The starting design is a nanobody directed at the small ribosomal subunit protein bS6 of Caminibacter mediatlanticus. Every structure and binding outcome described here comes from computation rather than experiment.

Target sequence: MSLRHYETMVIVKPTLTDEEKEAIIDNIKKVISDFKGEVVAVDNIGVRELAYPIEKFERGHYYIIYYKAPAEAVIELERQLRYNEEVLRFMTVKYETKKDIKRWEEMAKNV

Starting design: EVQLVESGGGVVQPGGSLRLSCVASRIPPTIYFLAWYRQTPGNQRDWLATIDIYGGTKYADSVKGRFTVSRDNAKNTVYLQMNSLRPEDTALYYCRDEVRDYWGQGTLVTVSS

This is the structural model for those sequences.
């Protein structure tokens, strides 16, 4: 399996307990690990006011996860995030060029 | 670190157009949501428009049909095209990274005869 550089931004409901949020992050790590990937950093950004509501929420708790994984892991991760009611939104970016991977490495290191 | 810089502000007659730019720093992280706000003295910043990384857009009712947000990911730049400008559009315009909560310094737009 070829590991590619990914970044996934996840917004969860701001009303979740710390334990519920931790469980979401742990499951993300587990999915990536099951496909022999590696989570390099988790940026716990925190609660932000949204410029526009998502599912009627005006706030959300943001995470950015930096990981290396095969494409199959990303497919499964996004499937699980899509069906998790506590996840308001997620977006994934693949870093492909040498220039972009260097940017990815710098961002992950500074978490 | 992320630094956002707005440009393109200036003085324009009513009915005119301006295009604002927001440039993310020289080694930018991914900007998932970039929003435009404006502020007049003594007032809160008003949200105008947001563009996500996939190109999805949303607009405040006050600017729908007149303002268009777009992005060029290769240049790490987001644009706000403002058409049919009115004196009420006079304000300091800011861009904001919604995820990391970085703001630019603002660019002044004045709409007057």
């Amino acid at each position: 399996m070829s590991l590619r550089h990914y970044e996934t931004m996840v917004i969860v409901k701001p009303t979740l307990t710390d334990e519920e949020k931790e469980a979401i992050i742990d499951n993300i790590k587990k999915v990536i690990s099951d496909f022999k990937g590696e989570v390099v950093a988790v940026d716990n950004i925190g609660v932000r006011e949204l410029a526009y509501p998502i599912e009627k929420f005006e706030r959300g708790h943001y995470y950015i996860i930096y990981y290396k994984a095969p494409a199959e892991a990303v497919i499964e991760l996004e499937r699980q995030l899509r069906y998790n009611e506590e996840v308001l939104r997620f977006m994934t970016v693949k870093y492909e060029t040498k220039k972009d991977i260097k940017r990815w490495e710098e961002m992950a290191k500074n978490v | 670190e992320v630094q956002l810089v707005e440009s393109g502000g200036g003085v324009v007659q009513p009915g005119g157009s301006l295009r604002l730019s927001c440039v993310a720093s020289r080694i930018p992280p991914t900007i998932y949501f970039l929003a435009w706000y404006r502020q007049t003295p003594g007032n809160q910043r008003d949200w105008l428009a947001t563009i996500d990384i996939y190109g999805g857009t949303k607009y405040a009712d006050s600017v729908k049909g007149r303002f268009t947000v777009s992005r060029d990911n290769a240049k790490n730049t987001v644009y706000l095209q403002m058409n049919s400008l009115r004196p009420e559009d006079t304000a300091l315009y800011y861009c904001r990274d919604e995820v990391r909560d970085y703001w630019g310094q603002g660019t002044l737009v004045t709409v007057s005869s």

Residues are numbered sequentially along each chain, not by an antibody scheme. The binder lies across the target's β-sheet, with Tyr32 and Phe33 of CDR1 covering target Met9 and Met91. CDR2 also meets target Met91, and its Asp52 pairs with target Arg89. Framework Trp47 rests against target Ala51 and Tyr52, CDR3 reaches target Asp43 and Arg48, and the beginning of CDR1 approaches the target helix bearing Arg103 and Met107. Each variant is compared with its parent, the best design up to that point.

## Variant 1: Tyr32→Val

Tyr32→Val in CDR1 produces much weaker predicted binding. The tyrosine hydrogen-bonds to target Glu7 and spans target Met9, Ile64, Met91 and Val93, whereas valine reaches only Met9. A short branched side chain appears unable to cover this broad, largely nonpolar patch.

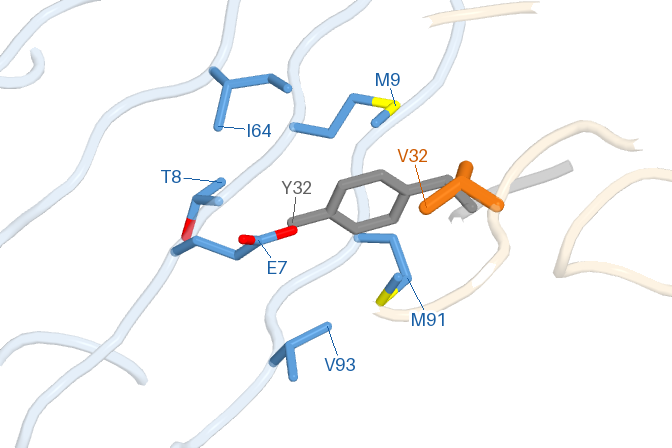
Tyr32→Val, with the old side chain in gray, the new one in orange and target residues, including Glu7, Met9 and Met91, in blue. In every panel, a dashed line is a polar contact in that particular model; only those that persist from model to model count as bonds in the text.

## Variant 2: Asp52→Ala

In the Asp52→Ala variant, predicted recognition of the target is essentially intact. This CDR2 position gives up its salt bridge to target Arg89 and now only grazes target Met91. The ion pair may contribute little overall, perhaps because it scarcely repays the cost of desolvating the charges. The parent is retained.

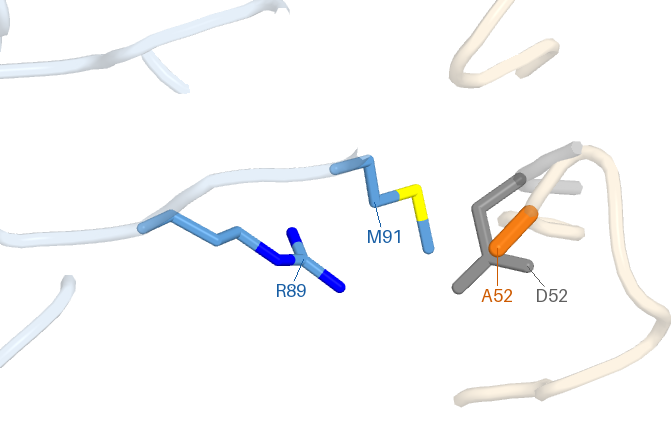
Asp52→Ala beside target Arg89 and Met91.

## Variant 3: Ile53→Gly

Should Ile53→Gly be made in CDR2, recognition is expected to deteriorate. Isoleucine leans against target Met91, which glycine hardly reaches. Lost nonpolar contact and a more flexible loop are both plausible causes.

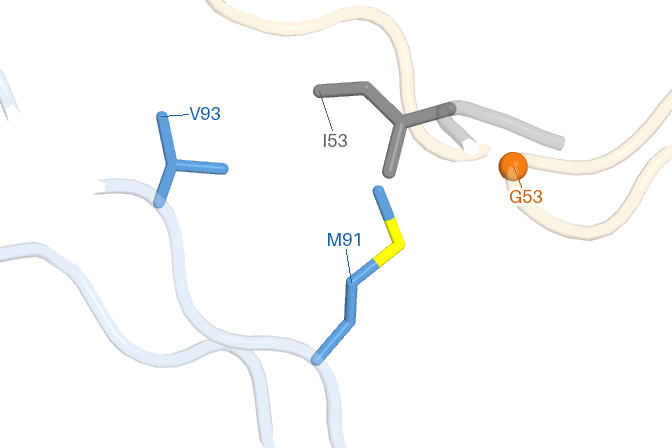
Ile53→Gly with target Met91 and Val93.

## Variant 4: Phe33→Tyr/Asp52→Phe/Arg100→Gln

Phe33→Tyr/Asp52→Phe/Arg100→Gln, one substitution in each CDR, produces much weaker predicted binding. In the parent, Phe33 contacts target Met9, Arg89 and Met91, while Asp52 and Arg100 form salt bridges to target Arg89 and Asp43, respectively. The variant cannot be placed reliably on the target, so its contacts offer no explanation and no single substitution can be blamed.

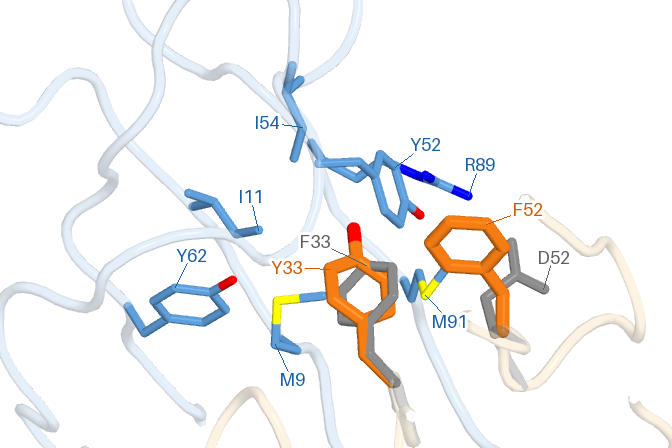
Phe33→Tyr/Asp52→Phe superimposed on the parent's pose, near target Met9, Arg89 and Met91.

## Variant 5: Tyr32→Trp

In the Tyr32→Trp variant, predicted recognition is better. The indole lacks the tyrosine's hydrogen bond to target Glu7 and its contact with target Ile64, but keeps the rest of the patch and extends to target Thr8 and Thr92. Binder Thr30 now hydrogen-bonds to that glutamate, and binder Phe33 and Ile53 gain contacts with target Tyr62 and Val93, respectively. Wider coverage of the sheet may explain the gain. This variant becomes the parent.

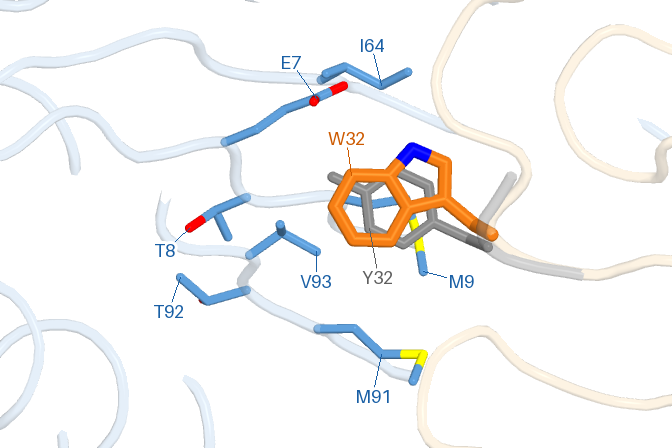
Tyr32→Trp among target Glu7, Thr8, Met9, Met91 and Val93.

## Variant 6: Phe33→Gly/Glu98→Pro/Arg100→Lys

Should Phe33→Gly/Glu98→Pro/Arg100→Lys be made across CDR1 and CDR3, recognition is expected to deteriorate sharply. Glycine keeps none of the phenyl ring's steady contacts, and proline loses the glutamate's hold on target Leu50 and Tyr62. Lysine meets target Ile64 and Tyr66 instead of pairing with target Asp43. The binder also shifts on the target, and the individual effects cannot be separated.

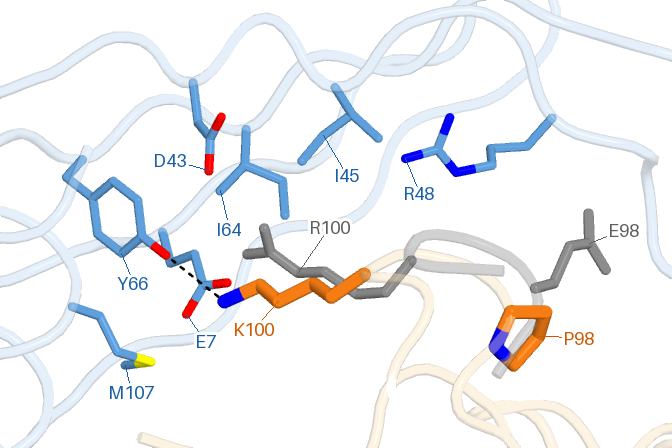
Glu98→Pro/Arg100→Lys with target Asp43, Arg48, Ile64 and Tyr66.

## Variant 7: Ile53→Phe

Ile53→Phe produces much weaker modelled binding. Isoleucine touches target Met91 and Val93, but the ring retains only Val93. Farther away, CDR3 loses its hydrogen bond to target Tyr62 and its salt bridge to target Asp43. Since glycine is also unfavorable, the site seems to suit a medium-sized aliphatic side chain.

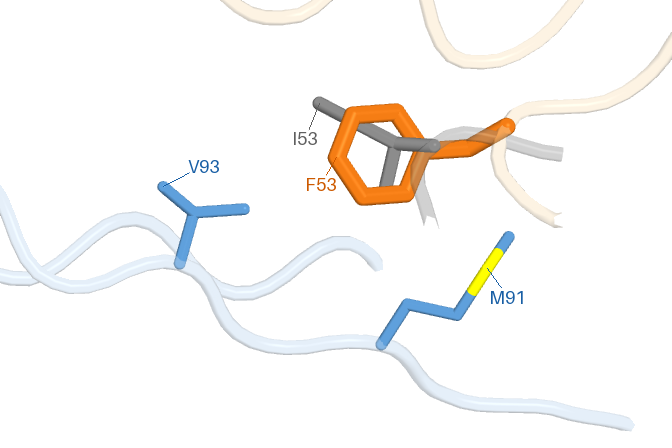
Ile53→Phe next to target Met91 and Val93.

## Variant 8: Thr30→Asp

In the CDR1 variant Thr30→Asp, predicted recognition is poorer. Threonine hydrogen-bonds to target Glu7 and Tyr95. Aspartate touches target Met107 but makes neither bond, and it brings a negative charge close to target Glu7. The lost bonds and uncompensated repulsion probably account for the decline.

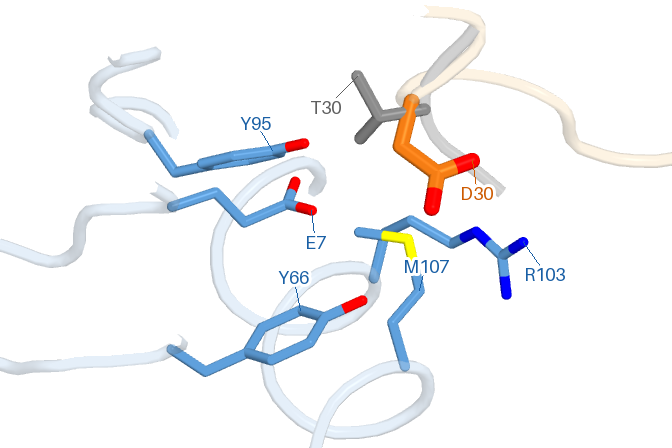
Thr30→Asp near target Glu7, Tyr95 and Met107.

## Variant 9: Ile27→Gly

Should Ile27→Gly be made in CDR1, recognition is predicted to worsen. The local contacts do not explain this: isoleucine only brushes target Arg103, and glycine gains a backbone hydrogen bond to it. The cost may be indirect, since binder Glu98 loses its hydrogen bond to target Tyr62, and binder Arg100 its salt bridge to target Asp43.

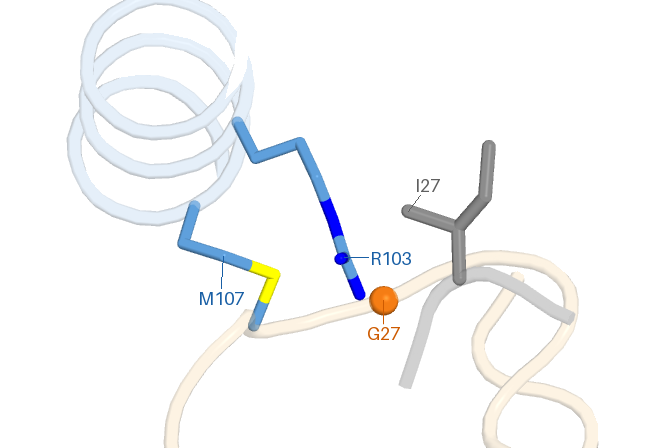
Ile27→Gly alongside target Arg103 and Met107.

## Variant 10: Phe33→Trp

Phe33→Trp gives much weaker computed binding. Phenylalanine sits among target Met9, Ile11, Tyr62, Arg89 and Met91. The indole leaves both methionines and reaches target Leu50, Tyr52 and Ile54, while binder Glu98 loses its hydrogen bond to target Tyr62. The larger ring apparently fits the original site poorly.

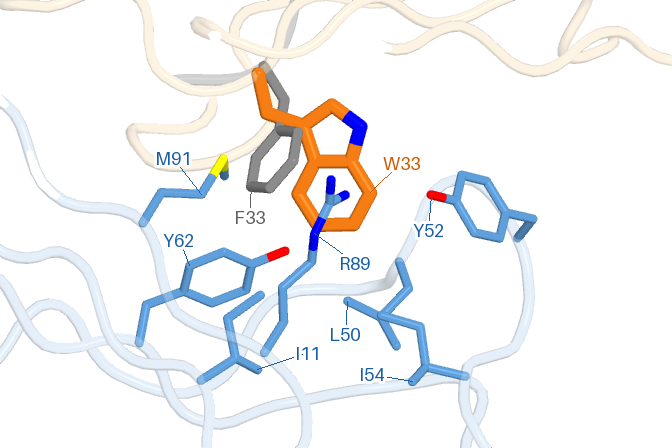
Phe33→Trp with target Ile11, Leu50, Tyr52, Tyr62 and Met91.

## Variant 11: Pro29→Phe

In the CDR1 variant Pro29→Phe, predicted recognition is better. Proline only skims target Arg103 and Met107, whereas phenylalanine settles against the methionine, whose flexible thioether side chain is a good partner for an aromatic ring. This contact plausibly anchors the loop to the helix. Binder Trp32 also gains contact with target Ile64, and binder Glu98 hydrogen-bonds to the backbone of target Ala51. The substitution joins Trp32 in the parent.

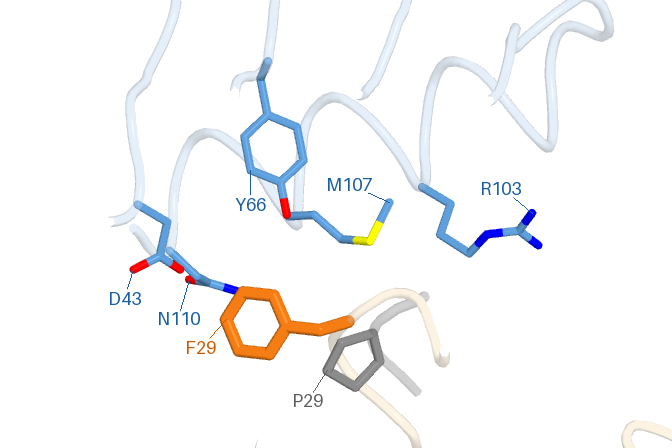
Pro29→Phe beside target Arg103, Met107 and Asn110.

## Variant 12: Phe33→Gln

Should Phe33→Gln be made, recognition is expected to fall steeply. Glutamine exchanges the ring's nonpolar contacts for hydrogen bonds to target Tyr62 and the backbone of target Glu49. The binder moves, and its Trp47 leaves target Ala51 and Tyr52. Polar bonds seem a poor replacement for the phenyl ring here.

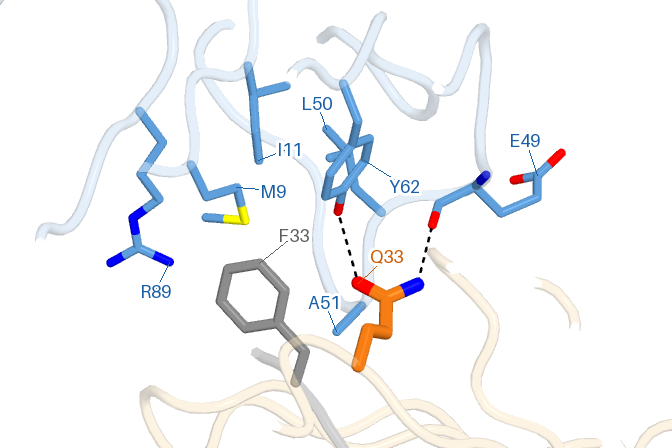
Phe33→Gln among target Met9, Glu49, Tyr62 and Arg89.

## Variant 13: Pro28→Ile/Thr30→Asn/Arg100→Tyr

Pro28→Ile/Thr30→Asn/Arg100→Tyr produces tighter predicted binding. In CDR1, Ile28 meets target Asn110, where proline had only a glancing contact with target Met107. Asn30 keeps the hydrogen bonds to target Glu7 and Tyr95 and adds one to target Arg103, consistent with an amide that both donates and accepts. In CDR3, Tyr100 trades the salt bridge to target Asp43 for contact with target Ile45. Binder Trp32 also gains a hydrogen bond to target Glu7. No substitution can be credited alone, and all three pass into the new parent.

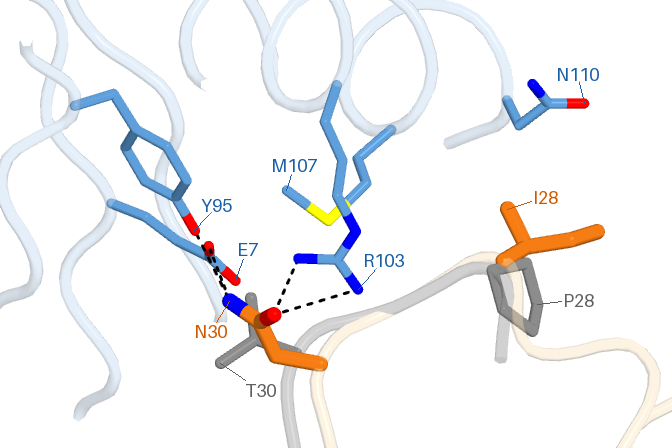
Pro28→Ile/Thr30→Asn with target Glu7, Tyr95, Arg103 and Asn110.

## Variant 14: Phe33→Trp

In the Phe33→Trp variant of this parent, predicted recognition is poorer, though the penalty is smaller than before. The indole now keeps the phenylalanine's partners and adds target Tyr52. However, binder Ile28 and Phe29 lose target Asn110, and binder Asn30 loses its bond to target Arg103. Accommodating the extra bulk may loosen CDR1 from the helix.

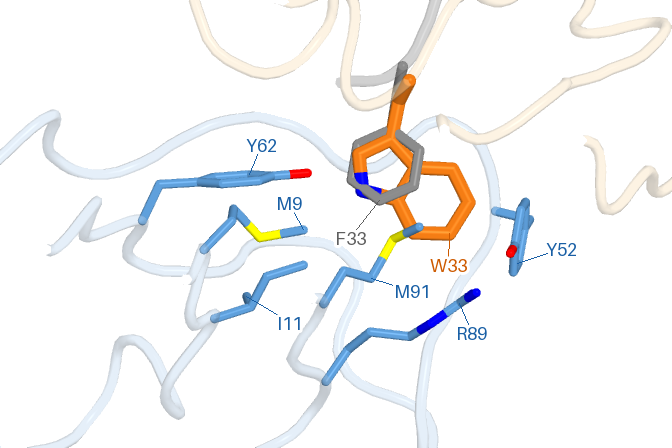
Phe33→Trp near target Met9, Tyr52, Tyr62 and Met91.

## Variant 15: Asn30→Asp

Should Asn30→Asp be made, recognition is expected to continue largely unaltered. Aspartate keeps the hydrogen bond to target Tyr95 but replaces the one to target Glu7 with an approach between like charges. Unlike in variant 8, it also forms a salt bridge with target Arg103, which may offset the repulsion. The parent keeps Asn30.

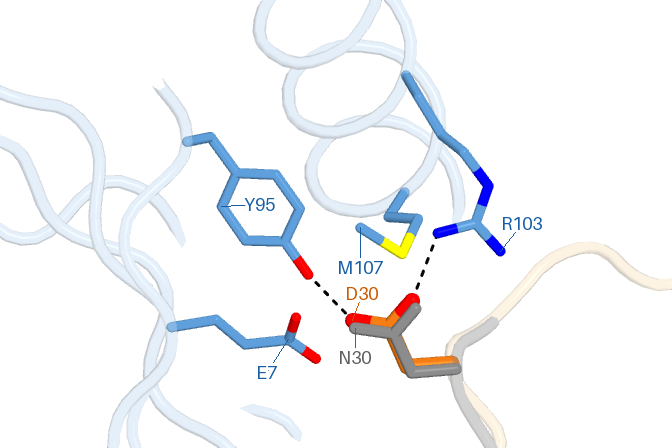
Asn30→Asp with target Glu7, Tyr95 and Arg103.

## Variant 16: Trp32→Tyr

The reversion Trp32→Tyr leaves predicted binding about the same. Here both rings hydrogen-bond to target Glu7 and cover target Met9, Ile64, Met91 and Val93. The earlier advantage of tryptophan therefore seems to depend on the surrounding binder residues. The parent keeps Trp32.

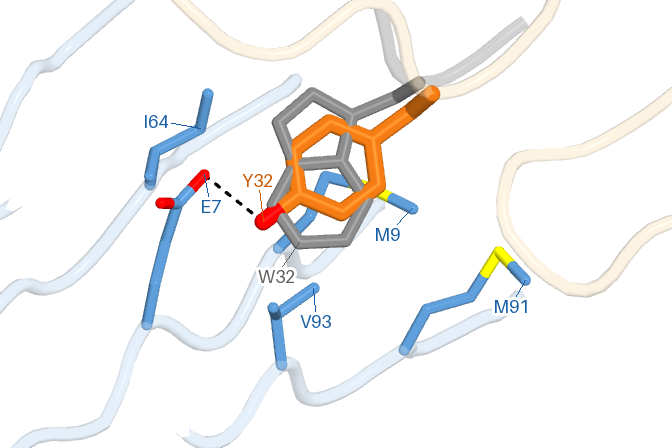
Trp32→Tyr among target Glu7, Met9, Ile64, Met91 and Val93.

## Final design and target preferences

The best design is variant 13, which carries Pro28→Ile/Pro29→Phe/Thr30→Asn/Tyr32→Trp/Arg100→Tyr relative to the start. Its interface is modelled with confidence, and its predicted binding is far better than that of the starting design.

Final design: EVQLVESGGGVVQPGGSLRLSCVASRIIFNIWFLAWYRQTPGNQRDWLATIDIYGGTKYADSVKGRFTVSRDNAKNTVYLQMNSLRPEDTALYYCRDEVYDYWGQGTLVTVSS

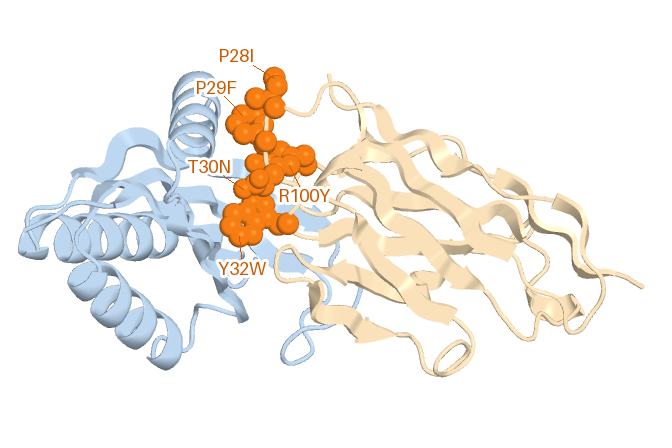
The whole final complex, with the target in pale blue, the binder in pale orange and side chains that differ from the start as orange spheres.

The predictions favor an aromatic pair at binder positions 32 and 33 over target Met9 and Met91. Position 32 accepts tryptophan or tyrosine, both broad rings able to donate a hydrogen bond to target Glu7. Position 33 appears stricter, since every variant lacking its phenylalanine fares worse. Nearby, binder position 53 prefers isoleucine to either glycine or phenylalanine.

Toward the helix, the predictions favor keeping binder Ile27 and placing phenylalanine at position 29 against target Met107. Binder position 30 suits a small polar residue that can bond with target Glu7, Tyr95 and Arg103, although Asn30 is supported as an improvement only together with Ile28 and Tyr100. The salt bridges made by binder Asp52 and Arg100 each appear dispensable.

The changes to avoid, on these predictions, are a small side chain at binder position 32, a polar or larger one at 33, glycine at 27 or 53, a bulky ring at 53, and a negative charge beside target Glu7 without a compensating positive partner.